User: How can a nanobody grip a surface where greasy side chains lie among polar glutamines, covering the former while leaving the latter their hydrogen-bond partners? The site is on an LppX_LprAFG lipoprotein from the Terrabacteria group.

Target: MRAVACLGAALLMACSGSANVDATKTLRDGGTAMGQLKTVSATLKLTKEVISIQGFTLVNAKTSVRLPDDSDTIYTVKQQDVSIGLEVVITSGHVYLHVPFSTFQEVTGDQATAFPNMAKLFDPTTGLPAVIPLGKDPKYVSTDQVGGTDSYQIATSYTADQVRSLLSELDASGPVAARVWVGTSDHLIRKATLDGPFGDGGTEAAVEVAISNFNGAVSITSPTP

Starting nanobody: EVQLVESGGGVVQPGGSLRLSCAASGFTVSDFLMSWVRQAPGKGPEWVSSIISIGDIKMYADSVKGRFTISRDNSKNTLYLQMNSLRPEDTALYYCAKDNGNEDEFDRSSQGTLVTVSS

The two are predicted to dock like this:
Amino acid sequence: MRAVACLGAALLMACSGSANVDATKTLRDGGTAMGQLKTVSATLKLTKEVISIQGFTLVNAKTSVRLPDDSDTIYTVKQQDVSIGLEVVITSGHVYLHVPFSTFQEVTGDQATAFPNMAKLFDPTTGLPAVIPLGKDPKYVSTDQVGGTDSYQIATSYTADQVRSLLSELDASGPVAARVWVGTSDHLIRKATLDGPFGDGGTEAAVEVAISNFNGAVSITSPTP
Amino acid sequence: EVQLVESGGGVVQPGGSLRLSCAASGFTVSDFLMSWVRQAPGKGPEWVSSIISIGDIKMYADSVKGRFTISRDNSKNTLYLQMNSLRPEDTALYYCAKDNGNEDEFDRSSQGTLVTVSS
Repeated sequence: MRAVACLGAALLMACSGSANVDATKTLRDGGTAMGQLKTVSATLKLTKEVISIQGFTLVNAKTSVRLPDDSDTIYTVKQQDVSIGLEVVITSGHVYLHVPFSTFQEVTGDQATAFPNMAKLFDPTTGLPAVIPLGKDPKYVSTDQVGGTDSYQIATSYTADQVRSLLSELDASGPVAARVWVGTSDHLIRKATLDGPFGDGGTEAAVEVAISNFNGAVSITSPTP
Repeated sequence: EVQLVESGGGVVQPGGSLRLSCAASGFTVSDFLMSWVRQAPGKGPEWVSSIISIGDIKMYADSVKGRFTISRDNSKNTLYLQMNSLRPEDTALYYCAKDNGNEDEFDRSSQGTLVTVSS
């Protein structure tokens, strides 16, 4: 039952106080919806430059994914004060790297393992679909607009191991507080935030994940002949 | 003050070898993406090779793959280009570049070193 006291048409779209939102079910529905995706895109942004990929300080990443194993990811990283873009295409078990000025080149062996496959973030058995429902003590916070879509905001927490299982670079030294926005109608997750001790010495940092292009068009092909 | 000084160019016969050096000061070579760029007479600059500290990954233009090797010596803060099996079309002014994040421009602040491959 929705117990809503709404005033005015402009204010009614974000009515708060629905006491019957089941936060546990909401996270489970989110995991189920995300687990059915074949393609998806995401942006990861950090509030502090405390996470590294193989010695570079990560600023943000933008990825497009075609499950199970294809991704095209653009990392913005810093070397001292200079930001550069690295593009990593992973398709058919091959890893291709582009750096400024270069052409794409395949990276093999131990060097290929330096780059995470962002498709694994959305894997239905080990990625977000599987991990999101495991949130500890989930609580409904509010219904918000995310990209024009009504979404339930759920506050919860995850263990460091659960977050690391998504991306090994998200290596927290303790529990991670999370907010997850689950679409009220489609249950798709368009936004999540992680707040935890990701930095050296347990320095607190926040990661924002924006997710879009659900089952949309992606072009992930080998960039070399 | 950032400074790059290239050396090791010269005149060599086809099939010969040269080793170019790029001594850097004002920054640490291993902290940056570093590249070799060449410019043949009457042509625009051409990317030759890059080295990135992630995994010590070395990348090469197709025209030099298998013949050229990029490396660095962190104790000397110096970038190298070993050029083997040289061809007349390798004739160019070679310079090193520190990446500034601008893919459309090479930041040439150095004189370079001339390589001439001829009989």

Model: The site spans strands, loops and part of a helix, so shape matters alongside chemistry. All structures and outcomes here are model predictions, untested by experiment. Numbering runs sequentially along each chain rather than by an antibody scheme, and substitutions are always in the binder.

User: What do aspartate in place of Ser30, leucine in place of Asp31 and leucine in place of Phe32 do to affinity?

Model: Ser30 has no steady contact, Asp31 hydrogen-bonds to target Gln80, and Phe32 rests against target Gln80 and Val82. The substitutions raise predicted affinity, and all three carry forward. Leu32 sits among target Phe56, Val77 and Ile84, its backbone bonding to Gln79. Leu31 also meets target Gln79, while Asp30 only grazes the surface. Reaching that hydrophobic patch probably helps, though no substitution is tested alone.

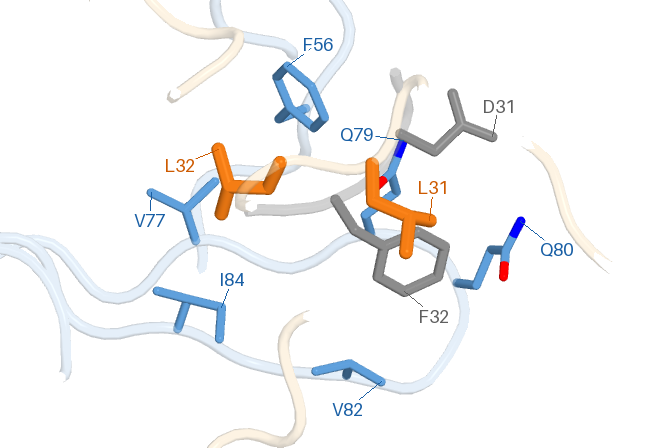
Leucine in place of Phe32 and of Asp31, with old side chains gray, new ones orange, and target residues including Phe56, Val77, Gln79 and Ile84 blue. The close-ups each come from a single predicted structure, whose polar contacts are dashed; the discussion ignores those that don't recur across predictions.

User: Does the variant with serine in place of Asp30, aspartate in place of Asn102 and aspartate in place of Glu103 lose affinity?

Model: Asp30 brushes target Phe56 and Gln79, and the other two brush target Phe101. Predicted affinity is preserved, and the best design so far stands. Asp103 settles against target Pro100, while Ser30 and Asp102 stay marginal, which may explain the tie.

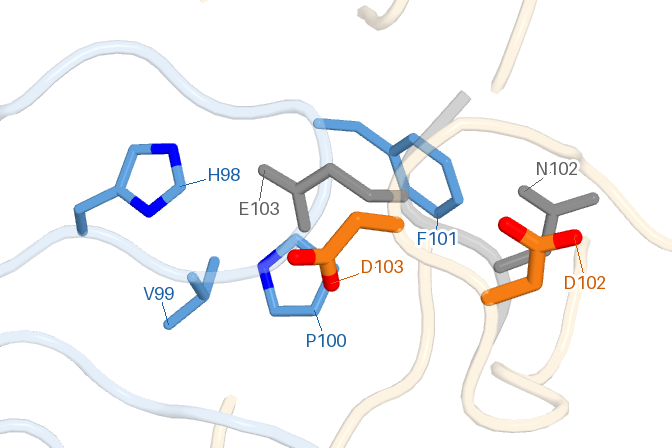
Aspartate in place of Glu103 and of Asn102, with target His98, Pro100 and Phe101.

User: Do phenylalanine in place of Ser53, threonine in place of Gly55 and tyrosine in place of Glu103 give the target a stronger partner?

Model: Ser53 lies against target Phe56, Gly55's backbone bonds to target Gln54 and Gln111, and Glu103 skims target Phe101. The prediction is a far weaker partner. Tyr103 gains contacts with target His98, Val99 and Pro100, but Phe53 finds no steady partner and Thr55 keeps only the Gln111 bond. The binder's loop may need small residues at 53 and 55.

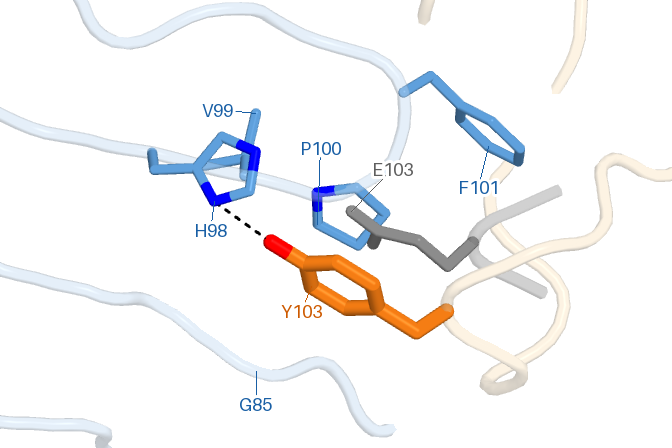
Tyrosine in place of Glu103, with target His98, Val99 and Pro100.

User: What do isoleucine in place of Leu32 and leucine in place of Phe106 do to the binder's affinity?

Model: Leu32 touches target Phe56, Val77 and Ile84, and Phe106 touches target Phe101. Computed affinity holds steady, so neither substitution is kept. Both new residues retain those partners, and Ile32 adds target Lys78 and Gln79. Similar hydrophobic side chains seem to do the same job here.

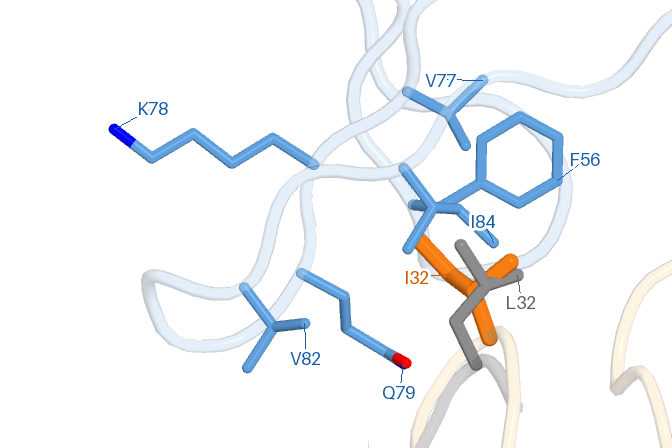
Isoleucine in place of Leu32, with target Phe56, Val77, Lys78 and Ile84.

User: If the binder carries serine in place of Ile57 and tryptophan in place of Asp104, does binding get stronger?

Model: Ile57 nestles among target Leu97, Val107, Gln111 and Phe115, while Asp104 hardly reaches target Phe101. Binding is predicted to weaken sharply. Ser57 makes only glancing contacts, although Trp104 meets target Pro100. A small polar residue probably leaves the hydrophobic hollow around binder position 57 unfilled.

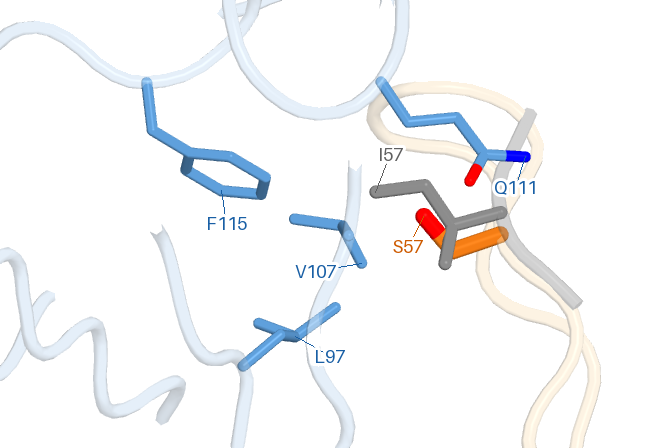
Serine in place of Ile57, with target Leu97, Val107, Gln111 and Phe115.

User: With valine in place of Gly101 and arginine in place of Glu105, is affinity lost or gained?

Model: Gly101 lightly touches target Val82, Ser83 and Ile84, and Glu105 grazes target Phe101. Neither gain nor loss is predicted, and the best design so far stays. Neither new side chain holds a steady contact, so both probably contribute little.

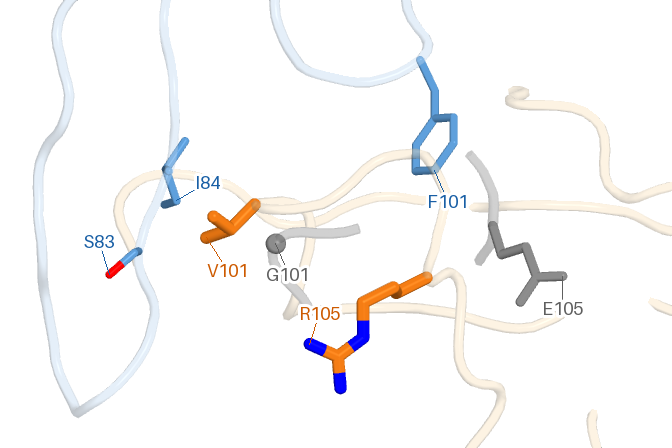
Valine in place of Gly101 and arginine in place of Glu105, with target Ser83, Ile84 and Phe101.

User: How do phenylalanine in place of Leu33 and methionine in place of Phe106 affect affinity?

Model: Leu33 rests on target Val99 and Pro100, and Phe106 on target Phe101. The pair reduces modelled affinity. Phe33 touches target Ile84 and Pro100, and Met106 keeps the same partner. A ring may be too bulky at 33, but the contacts do not settle the cause.

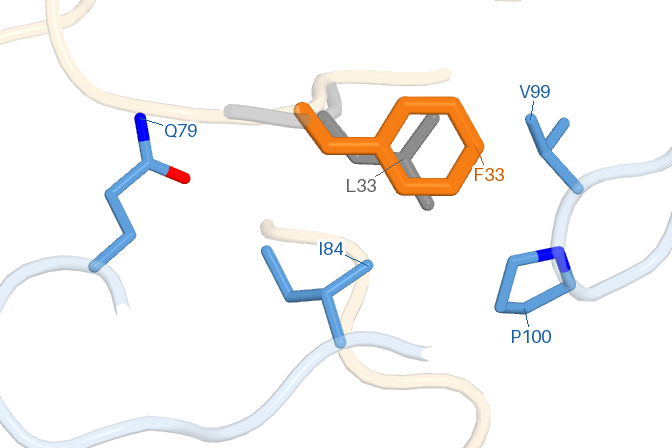
Phenylalanine in place of Leu33, with target Ile84, Val99 and Pro100.

User: Does the variant with leucine in place of Asp56, valine in place of Ile57 and leucine in place of Phe106 lose affinity?

Model: Asp56's backbone bonds to target Gln111, Ile57 occupies its hollow, and Phe106 meets target Phe101. Yes, predicted affinity falls. All three positions keep their partners, so the contacts offer no explanation. Valine may fill the hollow less fully, or losing the aspartate may matter.

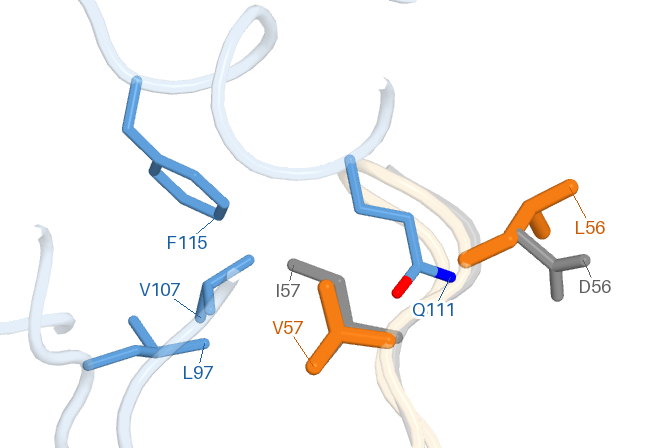
Valine in place of Ile57 and leucine in place of Asp56, with target Leu97, Gln111 and Phe115.

User: Do glutamine in place of Leu31, aspartate in place of Ile52 and valine in place of Ser53 make a stronger partner?

Model: The old residues touch target Gln79, Val99 and Phe56, respectively. This partner is expected to be far weaker. Its position on the target is too uncertain to assign contacts. Burying a charge at 52 against hydrophobic surface is one plausible cause, and crowding at 53 is another.

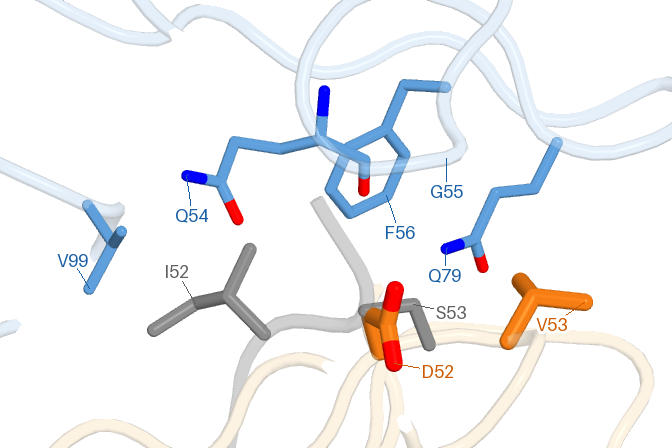
Aspartate in place of Ile52 and valine in place of Ser53, with target Phe56 and Val99.

User: What do tyrosine in place of Ile54 and valine in place of Phe106 do to affinity?

Model: Ile54 lies against target Phe56 and Phe115, and Phe106 against target Phe101. Computed affinity drops. Tyr54 keeps target Phe56 but trades Phe115 for Gln54 and Ala114, while Val106 still reaches target Phe101. Tyrosine may fit the aromatic pair less well, or valine may cover too little.

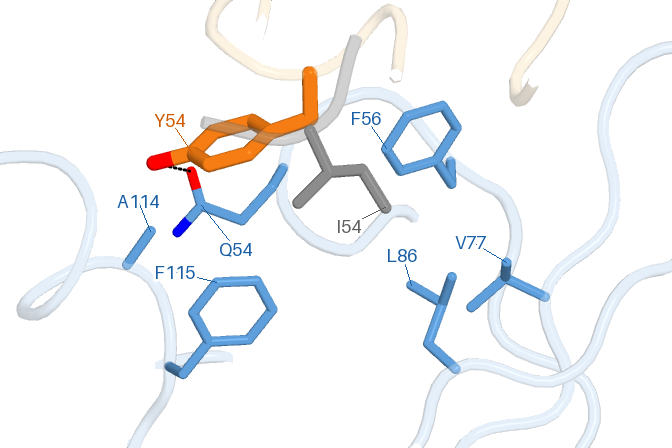
Tyrosine in place of Ile54, with target Gln54, Phe56, Ala114 and Phe115.

User: If the binder carries valine in place of Leu33 and glutamate in place of Asn100, does binding strengthen?

Model: Leu33 contacts target Val99 and Pro100, while Asn100 skims target Val82 and Phe101. Yes, predicted binding strengthens, making this the best design so far. Val33 sits against target Ile84 and Val99, and Glu100 stays peripheral. Elsewhere, binder Thr28 gains hydrogen bonds to target Gln80, and the backbone of binder Asp30 bonds to target Gln79. The smaller valine may let its loop settle closer, though glutamate could contribute.

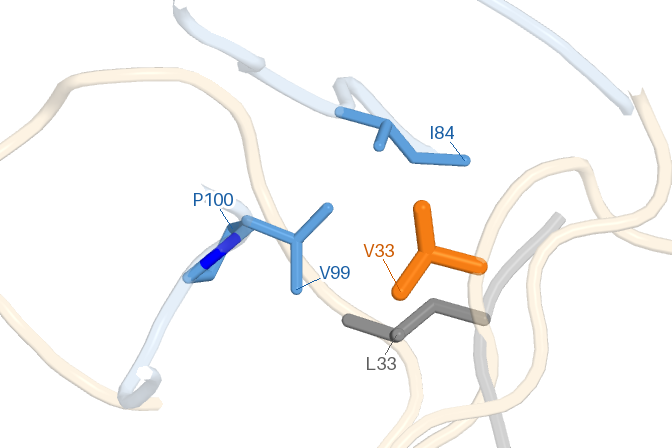
Valine in place of Leu33, with target Ile84, Val99 and Pro100.

User: Does affinity rise or fall with threonine in place of Ile57, threonine in place of Asp99 and leucine in place of Phe106?

Model: Ile57 fills its hollow, Asp99 touches target Pro100, and Phe106 touches target Phe101. Predicted affinity falls steeply. Thr57 keeps target Gln111 but loses Leu97, Val107 and Phe115. Thr99 adds target Ile84, and Leu106 retains its partner. As with serine, lost hydrophobic contact at 57 is the likeliest cause.

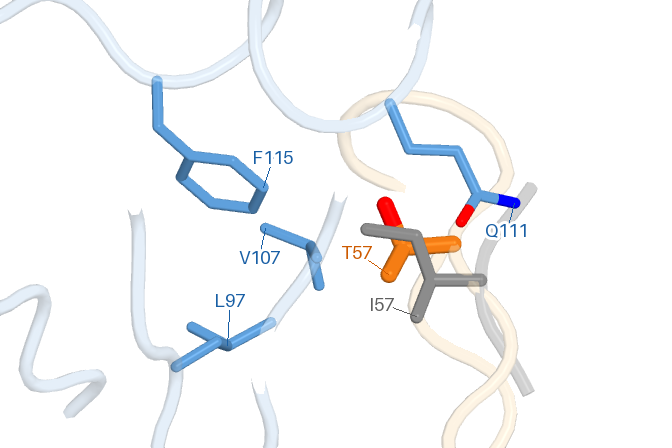
Threonine in place of Ile57, with target Leu97, Val107, Gln111 and Phe115.

User: What happens to affinity with serine in place of Asp30 and asparagine in place of Glu100?

Model: Asp30 now hydrogen-bonds to target Gln80 and, through its backbone, to Gln79, while Glu100 brushes target Val82 and Ser83. Modelled affinity is greatly reduced. Ser30 loses those bonds, and Asn100 only grazes target Ser83. Serine may be tolerated in the earlier variant because Asp30 has no such bonds to lose there. Removing two negative charges could also matter.

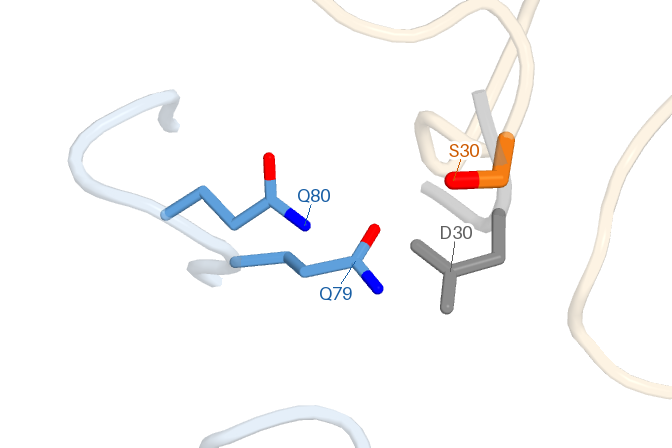
Serine in place of Asp30, with target Gln79 and Gln80.

User: Does the variant with valine in place of Ile52, tryptophan in place of Asp99 and asparagine in place of Glu103 lose affinity?

Model: Ile52 touches target Leu97 and Val99, Asp99 touches target Pro100, and Glu103 has no steady partner. No, it gains predicted affinity, and all three substitutions are kept. Trp99 spans target Pro100 and Phe101, Val52 retains target Leu97, and Asn103 grazes target Pro100. Binder Gly101 also gains a backbone-to-backbone hydrogen bond with target Gly85. A broad indole plausibly suits the proline and phenylalanine rings, although its effect is not isolated.

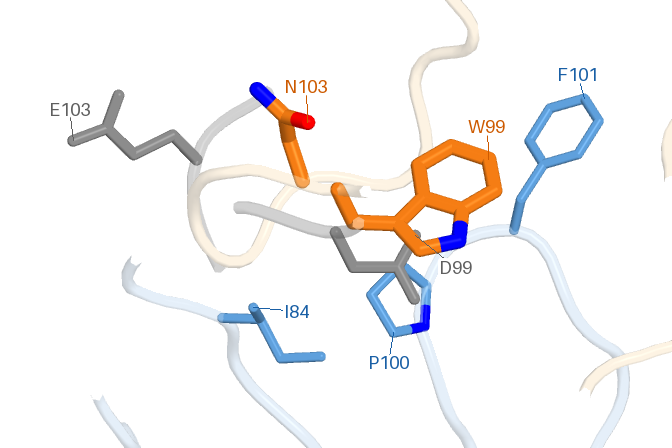
Tryptophan in place of Asp99 and asparagine in place of Glu103, with target Ile84, Pro100 and Phe101.

User: Which design is best overall?

Model: That last variant, which has a confidently modelled interface and is predicted to bind far better than the start. It differs by Asp30, Leu31, Leu32, Val33, Val52, Trp99, Glu100 and Asn103.

Final nanobody: EVQLVESGGGVVQPGGSLRLSCAASGFTVDLLVMSWVRQAPGKGPEWVSSIVSIGDIKMYADSVKGRFTISRDNSKNTLYLQMNSLRPEDTALYYCAKWEGNNDEFDRSSQGTLVTVSS

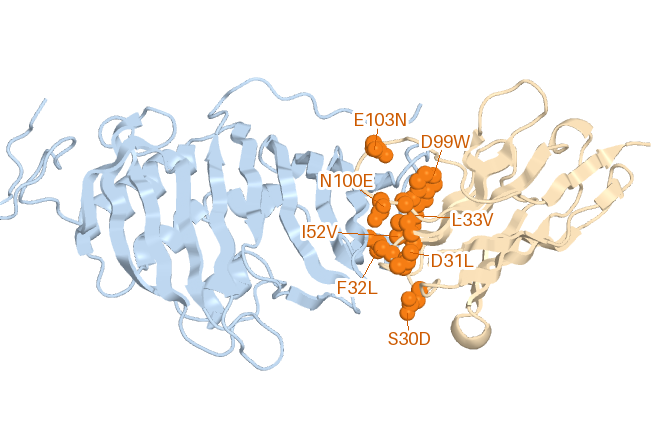
The whole final complex, with the target pale blue, the binder pale orange and side chains that differ from the start as orange spheres.

User: What does this target want from a binder?

Model: The predictions favor well-fitted hydrophobic side chains bordered by hydrogen bonds, though grouped substitutions make each preference an inference. Isoleucine at binder position 57 suits the hollow lined by target Leu97, Val107 and Phe115. Leucine or isoleucine at 32 covers target Phe56, Val77 and Ile84, and isoleucine at 54 bridges target Phe56 and Phe115. Compact aliphatic residues suit 33 and 52. Binder Trp99, Trp47 and Phe106 gather around target Phe101, with leucine apparently acceptable at 106. At the edge, binder Thr28 and Asp30 bond to target Gln80, while the binder's backbone engages target Gly85, Gln105 and Gln111.

The predictions disfavor variants with smaller or polar residues at 57, aromatic rings at 33 or 54, added bulk at 53 or 55, a charge at 52, or the joint loss of binder Asp30 and Glu100.